A valine on one helix of the target lay at the centre of the binding site, offering a nonpolar surface among polar residues and several arginines. The target was a transcriptional regulatory protein, C-terminal domain protein, from Eubacteriales, and the design was a 63-residue minibinder. All structures and outcomes described here were computed, and none was measured experimentally.

Target sequence: MSNAIALQETFVTESKPRTYPLLRRASRKLTEFRFKDLFIDLRAHRVFRQEEEVALTPREYALLETLVRNRNIALTRSQLLTDAWGYDYIGESRTVDVHINRVRRKLGLEQEIQTVFKVGYRLNTRGLL

Starting binder: HLSPEEREKRRLKGILLDIVYEIERAKNIYYGRGEAEKDKKRVDALQARFNPLYDRFDELDRQ

Predicted structure:
């Protein structure tokens, strides 16, 4: 089985500048993501838990997608804010905290979406360390 | 001057942030001394308070 080939999707967009270098093959052109009881259709922006669709707001979805594409990497609140609210949002980055709490609850990811002290958030797909 | 909707949005955000802090605090106590069920009930109660306020906040924030 070639998991590396399945993760070889490439970004075709200019989103690279706002993320840490990931495994260069893993996150670039991901079109679907499966983890635990979640299925995410990244093209359609649809999220399913236990095969039942979960309604996310556009900001919740954007935060989730950013965490998924950069899984296992800590992202700052500023990076998350920019990805979900855009450059023209004039608010404090702690607004991210409110929406992350909701995403955690809607998807049952309270342990997997981790608060990284003084940094921001990380989606951990490898188990607690 | 702020519209009534913007004032309410700011008020809700303040409350929501306070609840998030209390949830994180309760989780830290939860890991400390094995009162897991009691602390879980506290987190669940805080989350139940959070959810409807968040729904209203998000509605106002969408513009």
């Amino acid at each position: 089985m070639s998991n590396a080939i399945a993760l070889q999707e490439t970004f075709v967009t200019e989103s690279k500048p706002r993320t840490y270098p990931l495994l260069r093959r893993a996150s670039r052109k991901l079109t679907e993501f499966r983890f635990k009881d979640l299925f995410i259709d990244l093209r359609a922006h649809r999220v399913f838990r236990q095969e039942e669709e979960v309604a996310l707001t556009p900001r919740e979805y954007a935060l989730l997608e950013t965490l998924v594409r950069n899984r296992n990497i800590a992202l700052t609140r500023s990076q998350l804010l920019t990805d979900a609210w855009g450059y023209d949002y004039i608010g404090e980055s702690r607004t991210v905290d409110v929406h992350i709490n909701r995403v955690r609850r809607k998807l049952g990811l309270e342990q997997e979406i981790q608060t990284v002290f003084k940094v921001g958030y990380r989606l951990n797909t490898r188990g607690l360390l | 001057h702020l519209s009534p909707e913007e004032r309410e949005k700011r008020r809700l955000k303040g409350i929501l942030l306070d609840i998030v802090y209390e949830i994180e605090r309760a989780k830290n106590i939860y890991y400390g001394r094995g009162e897991a069920e009691k602390d879980k009930k506290r987190v669940d109660a805080l989350q139940a308070r959070f959810n409807p306020l968040y729904d209203r906040f998000d509605e106002l924030d969408r513009q």

That valine, Val98, was covered by Leu16 and Leu17 from binder helix 1 and by Phe50, Tyr54 and Phe57 from helix 2. Around them, binder Glu24, Asp44, Asp55 and Asp61 paired with target Arg104, Arg105, Arg102 and Arg59, respectively. Each binder variant was made from, and compared with, the best design so far, termed the incumbent.

Swapping in Val20Tyr/Phe50Ile/Asn51Lys left a far weaker predicted binder. The original residues had touched target Val98, Asn101 and Arg102, but the variant could not be placed reliably. Tyrosine may have crowded target Asn101, or lysine repelled Arg102, though the substitutions were not separated.

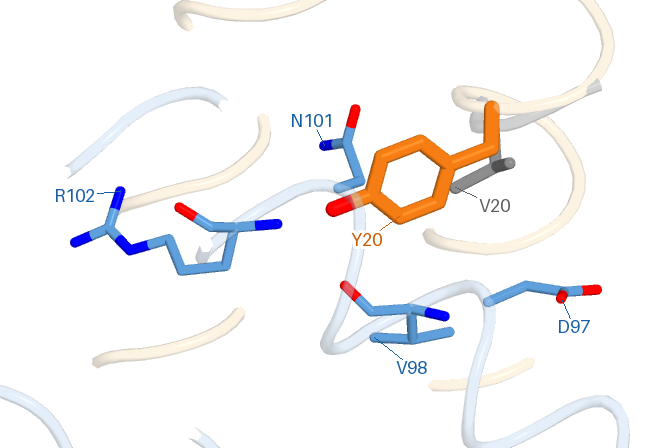
Val20Tyr overlaid on the earlier pose, with the old side chain gray, the new one orange, and target Asp97, Val98, Asn101 and Arg102 blue. The close-ups each come from a single predicted structure, whose polar contacts are dashed; some don't hold up in repeat predictions, and the text doesn't count them.

The effect of Lys13Arg/Lys27Arg/Phe50Tyr was to reduce predicted binding sharply, and no dependable pose emerged. Binder Lys13 had hydrogen-bonded to target Thr95, and Lys27 had sat near the like charge of target Arg104. Both positions stayed positive, so the larger arginines or a hydroxyl on the packed ring at position 50 were possible causes.

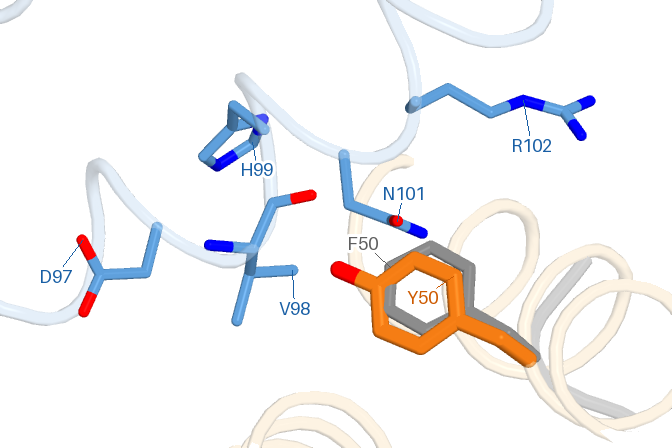
Phe50Tyr overlaid on the earlier pose, with target Asp97, Val98, His99, Asn101 and Arg102.

When Leu16Gly was put into helix 1, predicted affinity fell steeply. The leucine had rested against target Val98, and without it the binder's placement was uncertain. Glycine removes that nonpolar cover and may also have destabilized the helix.

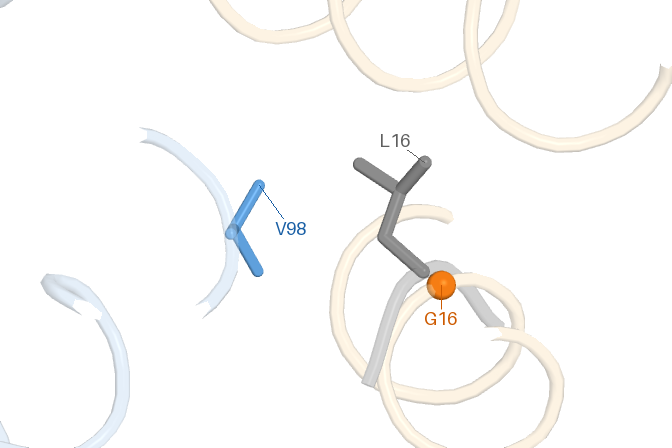
Leu16Gly overlaid on the earlier pose, with target Val98.

Lys9Arg, applied to helix 1, yielded a binder predicted to match the incumbent. Neither side chain made lasting contact with the target, and the starting design was retained.

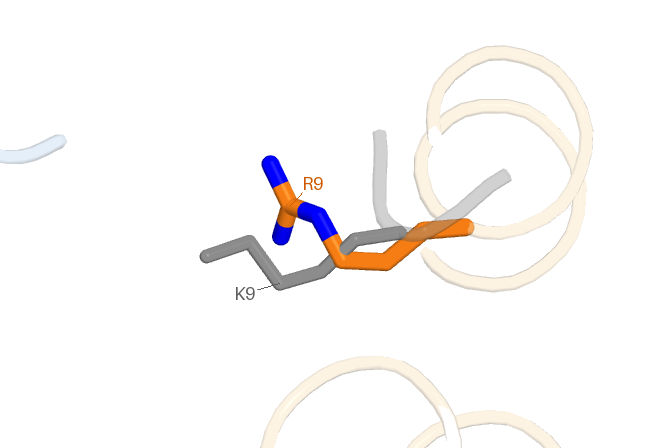
Lys9Arg, with no target residue near enough to draw.

The affinity prediction for Lys13Leu was a large improvement over the incumbent. This helix 1 position traded its hydrogen bond to target Thr95 for packing against Glu92 and Val98, probably extending the nonpolar cover over the valine. Binder Val20 also reached target Val98, Phe50 reached target Arg102, and Asp58 hydrogen-bonded to target His99, although the binder's Asp55 salt bridge was lost. The variant became the incumbent.

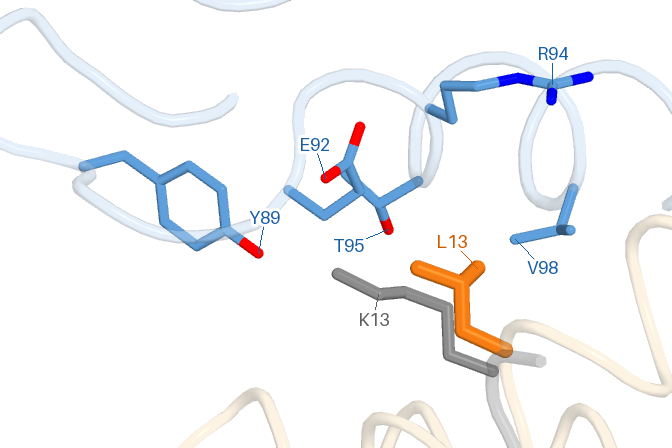
Lys13Leu with target Tyr89, Glu92, Arg94, Thr95 and Val98.

Introducing Phe50Gln left the binder much weaker in prediction. Glutamine hydrogen-bonded to target Asn101 and Arg102, where the ring had packed against both and against Val98. Binder Leu13 also lost touch with the valine, Asp44 lost its salt bridge and Gln47 its hydrogen bond. Polar contacts apparently could not replace aromatic packing here.

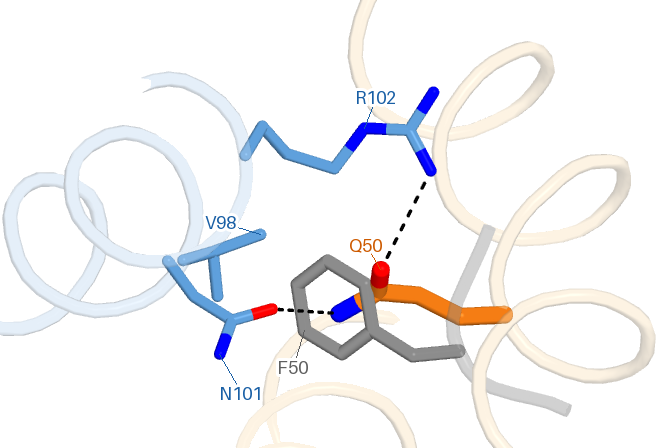
Phe50Gln with target Val98, Asn101 and Arg102.

Relative to the incumbent, Ile23Val/Glu24His/Asp44Ala greatly reduced modelled binding and gave no trustworthy pose. Binder Ile23 had only grazed target Asn101, whereas the two acids had paired with target Arg104 and Arg105. Their removal was the likelier cause, though it was not isolated.

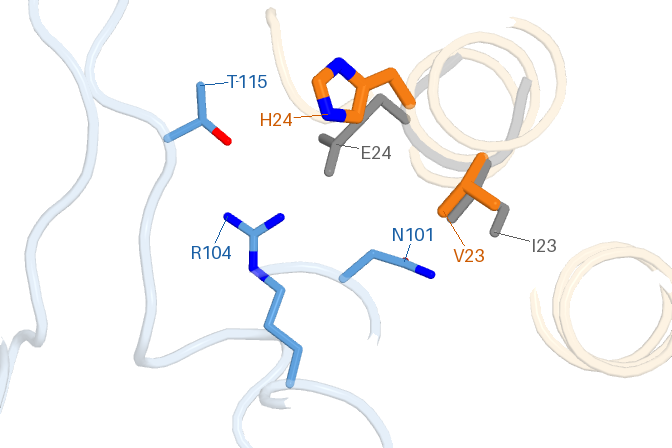
Glu24His and Ile23Val overlaid on the earlier pose, with target Asn101, Arg104 and Thr115.

With Asp44Glu/Tyr54Asp/Asp58Asn in helix 2, computed affinity dropped sharply and the pose became uncertain. Binder Tyr54 had hydrogen-bonded to target Glu60 and His99 while lying against Val98 and Arg102, a span that aspartate is probably too short to cover. The other substitutions may have disturbed bonds to target Arg105 and His99.

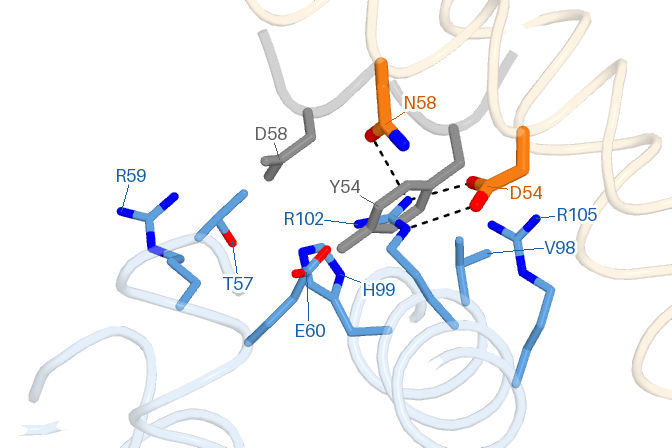
Tyr54Asp and Asp58Asn with target Thr57, Arg59, Glu60, Val98, His99, Arg102 and Arg105.

Asp39Tyr, applied to helix 2, yielded a tighter predicted binder and was carried forward. The aspartate had no persistent partner, and tyrosine only brushed target Glu110 and Gln111. Removing a negative charge near that glutamate may have helped, but such light contacts did not fully explain the gain.

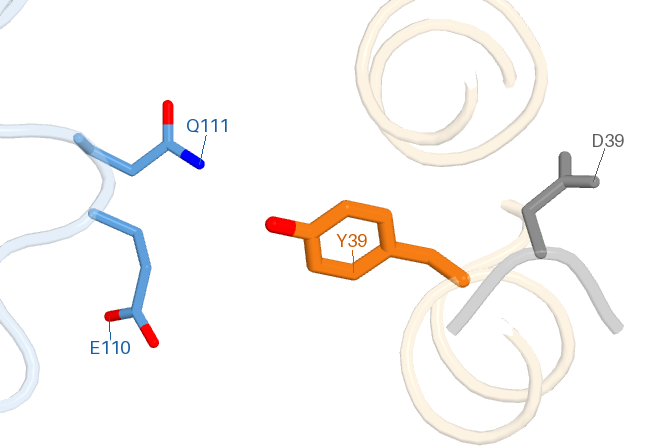
Asp39Tyr with target Glu110 and Gln111.

For Val43Glu/Gln47Tyr/Tyr54Glu, the prediction was a steep decline in affinity, with no reliable placement. Binder Val43 had been marginal, but Gln47 had hydrogen-bonded to target Asn101 and Tyr54 had covered target Val98, His99 and Arg102. An acid again replaced that ring, although the bulkier residue at position 47 could also have been responsible.

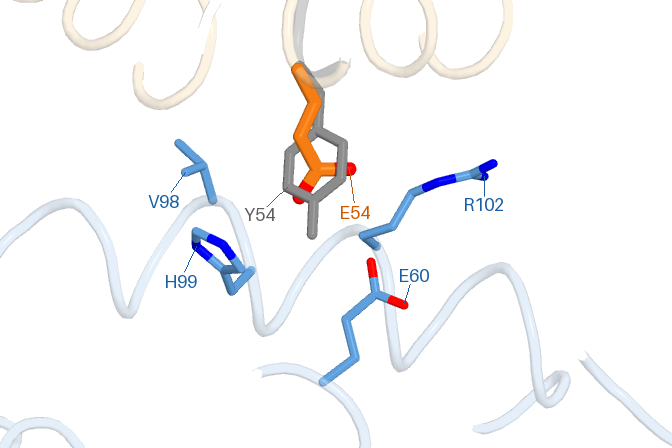
Tyr54Glu overlaid on the earlier pose, with target Glu60, Val98, His99 and Arg102.

Swapping in Ala26Leu/Arg42Gln/Val43Ser gave a stronger predicted binder, which became the incumbent. On helix 2, Ser43 formed a backbone hydrogen bond with target Arg105, which the valine had scarcely reached. Binder positions 26 and 42 had no stable target contact before or after. The new bond was a plausible contributor, but the gain belonged to the set.

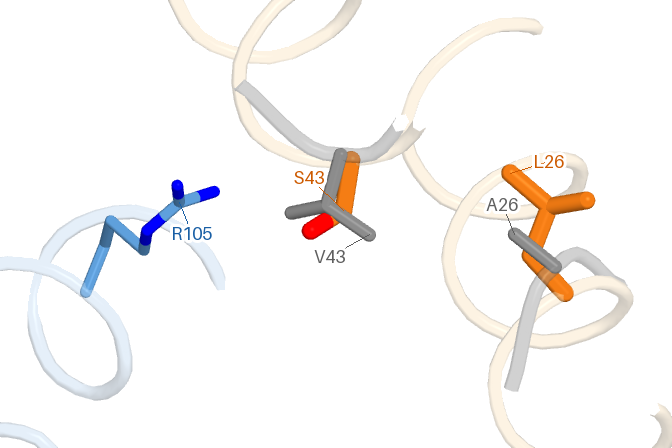
Val43Ser and Ala26Leu with target Arg105.

The effect of Glu24Ser was a large reduction in predicted binding. The helix 1 glutamate had formed a salt bridge with target Arg104 and a hydrogen bond with Thr115, and the short, neutral serine kept neither. Binder Ser43 also lost its backbone bond. New contacts from binder Asp55, Asp58 and Asp61 apparently did not compensate.

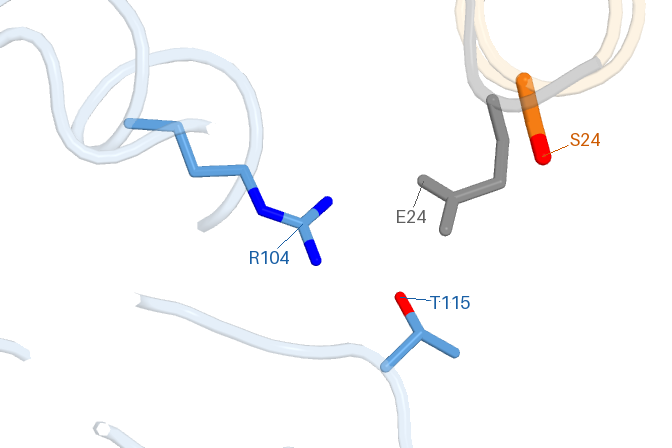
Glu24Ser with target Arg104 and Thr115.

When Lys9Arg/Val20Leu/Ser43Val was introduced, predicted affinity fell. Binder Arg9 gained a salt bridge to target Glu92, and Leu20 added packing against target Asp97. However, position 43 gave up its hydrogen bond, Leu17 left target Asp97, and Glu24 lost both partners. The larger leucine may have displaced its neighbours, though it was not tested alone.

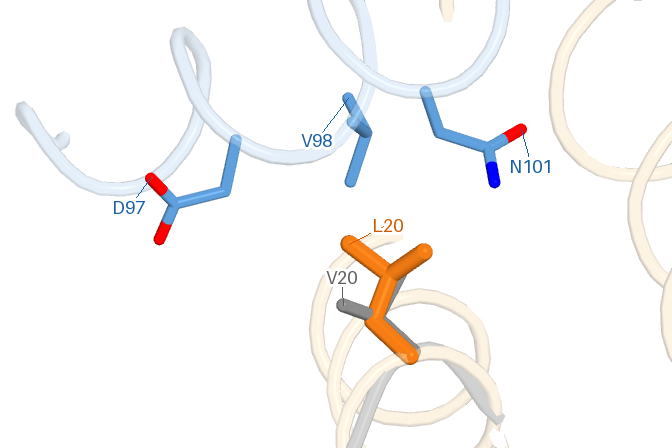
Val20Leu with target Asp97, Val98 and Asn101, the old binder overlaid on the new pose.

Tyr21Trp, on helix 1, yielded a binder of about equal predicted strength and was not kept. Tyrosine had only skimmed target Arg94 and Asp97, and tryptophan made no consistent contact, suggesting a peripheral position.

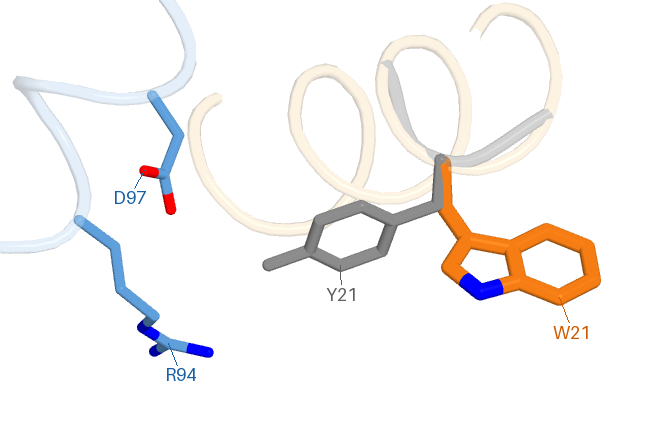
Tyr21Trp with target Arg94 and Asp97.

The affinity prediction for Gln47Leu was a large decline from the incumbent, and the pose was unresolved. The helix 2 glutamine had hydrogen-bonded to target Asn101 while lying against Arg105. Leucine is similar in size but lacks the amide, which pointed to a need for that bond.

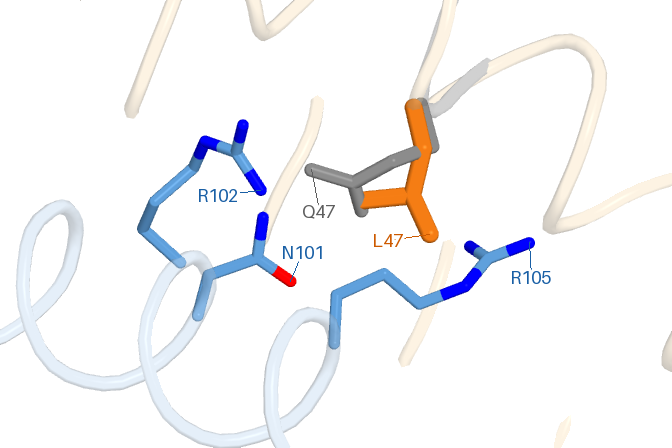
Gln47Leu overlaid on the earlier pose, with target Asn101, Arg102 and Arg105.

Introducing Glu24Ser/Ser43Val/Ala48Glu left a far weaker predicted binder with no settled placement. It replaced the residues bonded to target Arg104, Thr115 and Arg105, while binder Ala48 had no regular partner. Glu24Ser alone had already been very costly and could have accounted for the result.

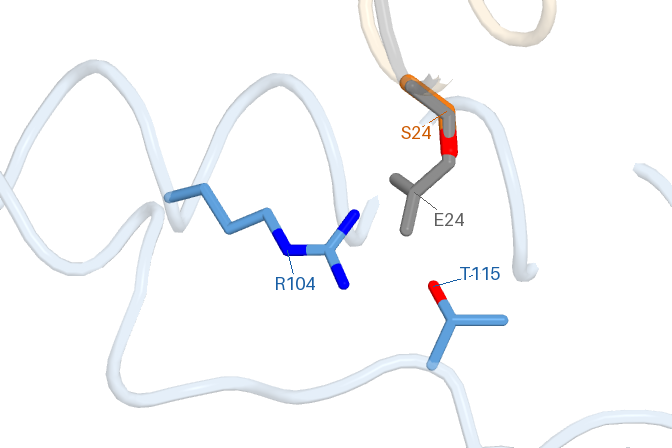
Glu24Ser overlaid on the earlier pose, with target Arg104 and Thr115.

Relative to the incumbent, Leu13Arg cut modelled binding severely. Packing against target Glu92 and Val98 disappeared, and the binder adopted a different pose with Arg13 near the like charge of target Arg126. Together with Lys13Leu, this suggested that the position suited a nonpolar side chain better than a positive one.

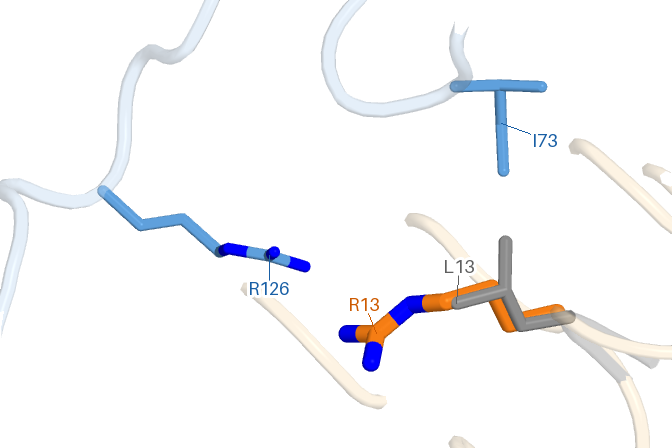
Leu13Arg with target Ile73 and Arg126, the old binder overlaid on the new pose.

When Asp61Pro was put near the end of helix 2, expected affinity fell sharply. Proline kept neither the salt bridge to target Arg59 nor the hydrogen bond and packing with Tyr89. The pose shifted, and binder Leu17, Asn51 and Tyr54 also lost contacts. Both the missing charge and distortion of the helix may have contributed.

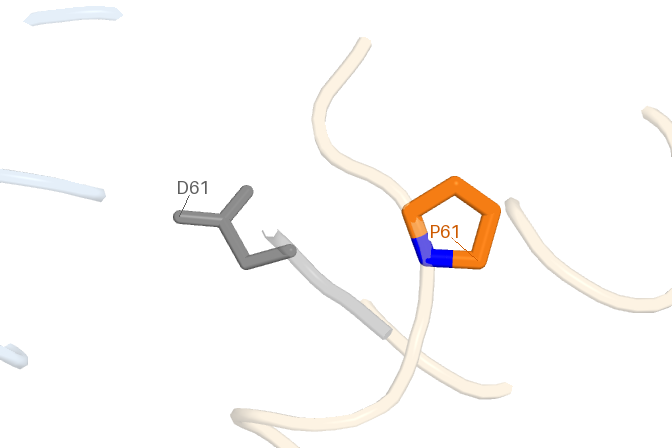
Asp61Pro, the old binder overlaid on the new pose, with no target residue near enough to draw.

The best design overall carried Lys13Leu/Ala26Leu/Asp39Tyr/Arg42Gln/Val43Ser. It was predicted to bind far better than the starting design, with a confidently modelled interface.

Final binder: HLSPEEREKRRLLGILLDIVYEIERLKNIYYGRGEAEKYKKQSDALQARFNPLYDRFDELDRQ

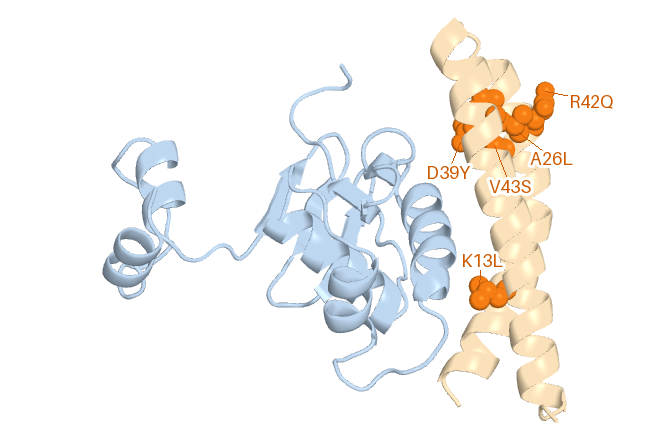
The final complex, with the target pale blue, the binder pale orange and side chains that differ from the start as orange spheres.

The predictions favored a nonpolar cover over target Val98, built from binder Leu13, Leu16, Leu17 and Val20 and the rings of Phe50, Tyr54 and Phe57. Around it they favored acids facing target arginines, with binder Glu24 at Arg104, Asp61 at Arg59 and, on less direct evidence, Asp44 at Arg105. They also preferred the amide of binder Gln47 beside target Asn101. Smaller gains came at the edge, from binder Tyr39 and from the set containing Ser43, while positions 9 and 21 tolerated conservative substitutions. The predictions disfavored a positive charge at binder position 13, glycine at 16, serine at 24, leucine at 47, glutamine at 50 and proline at 61, as well as the combinations that placed an acid at 54.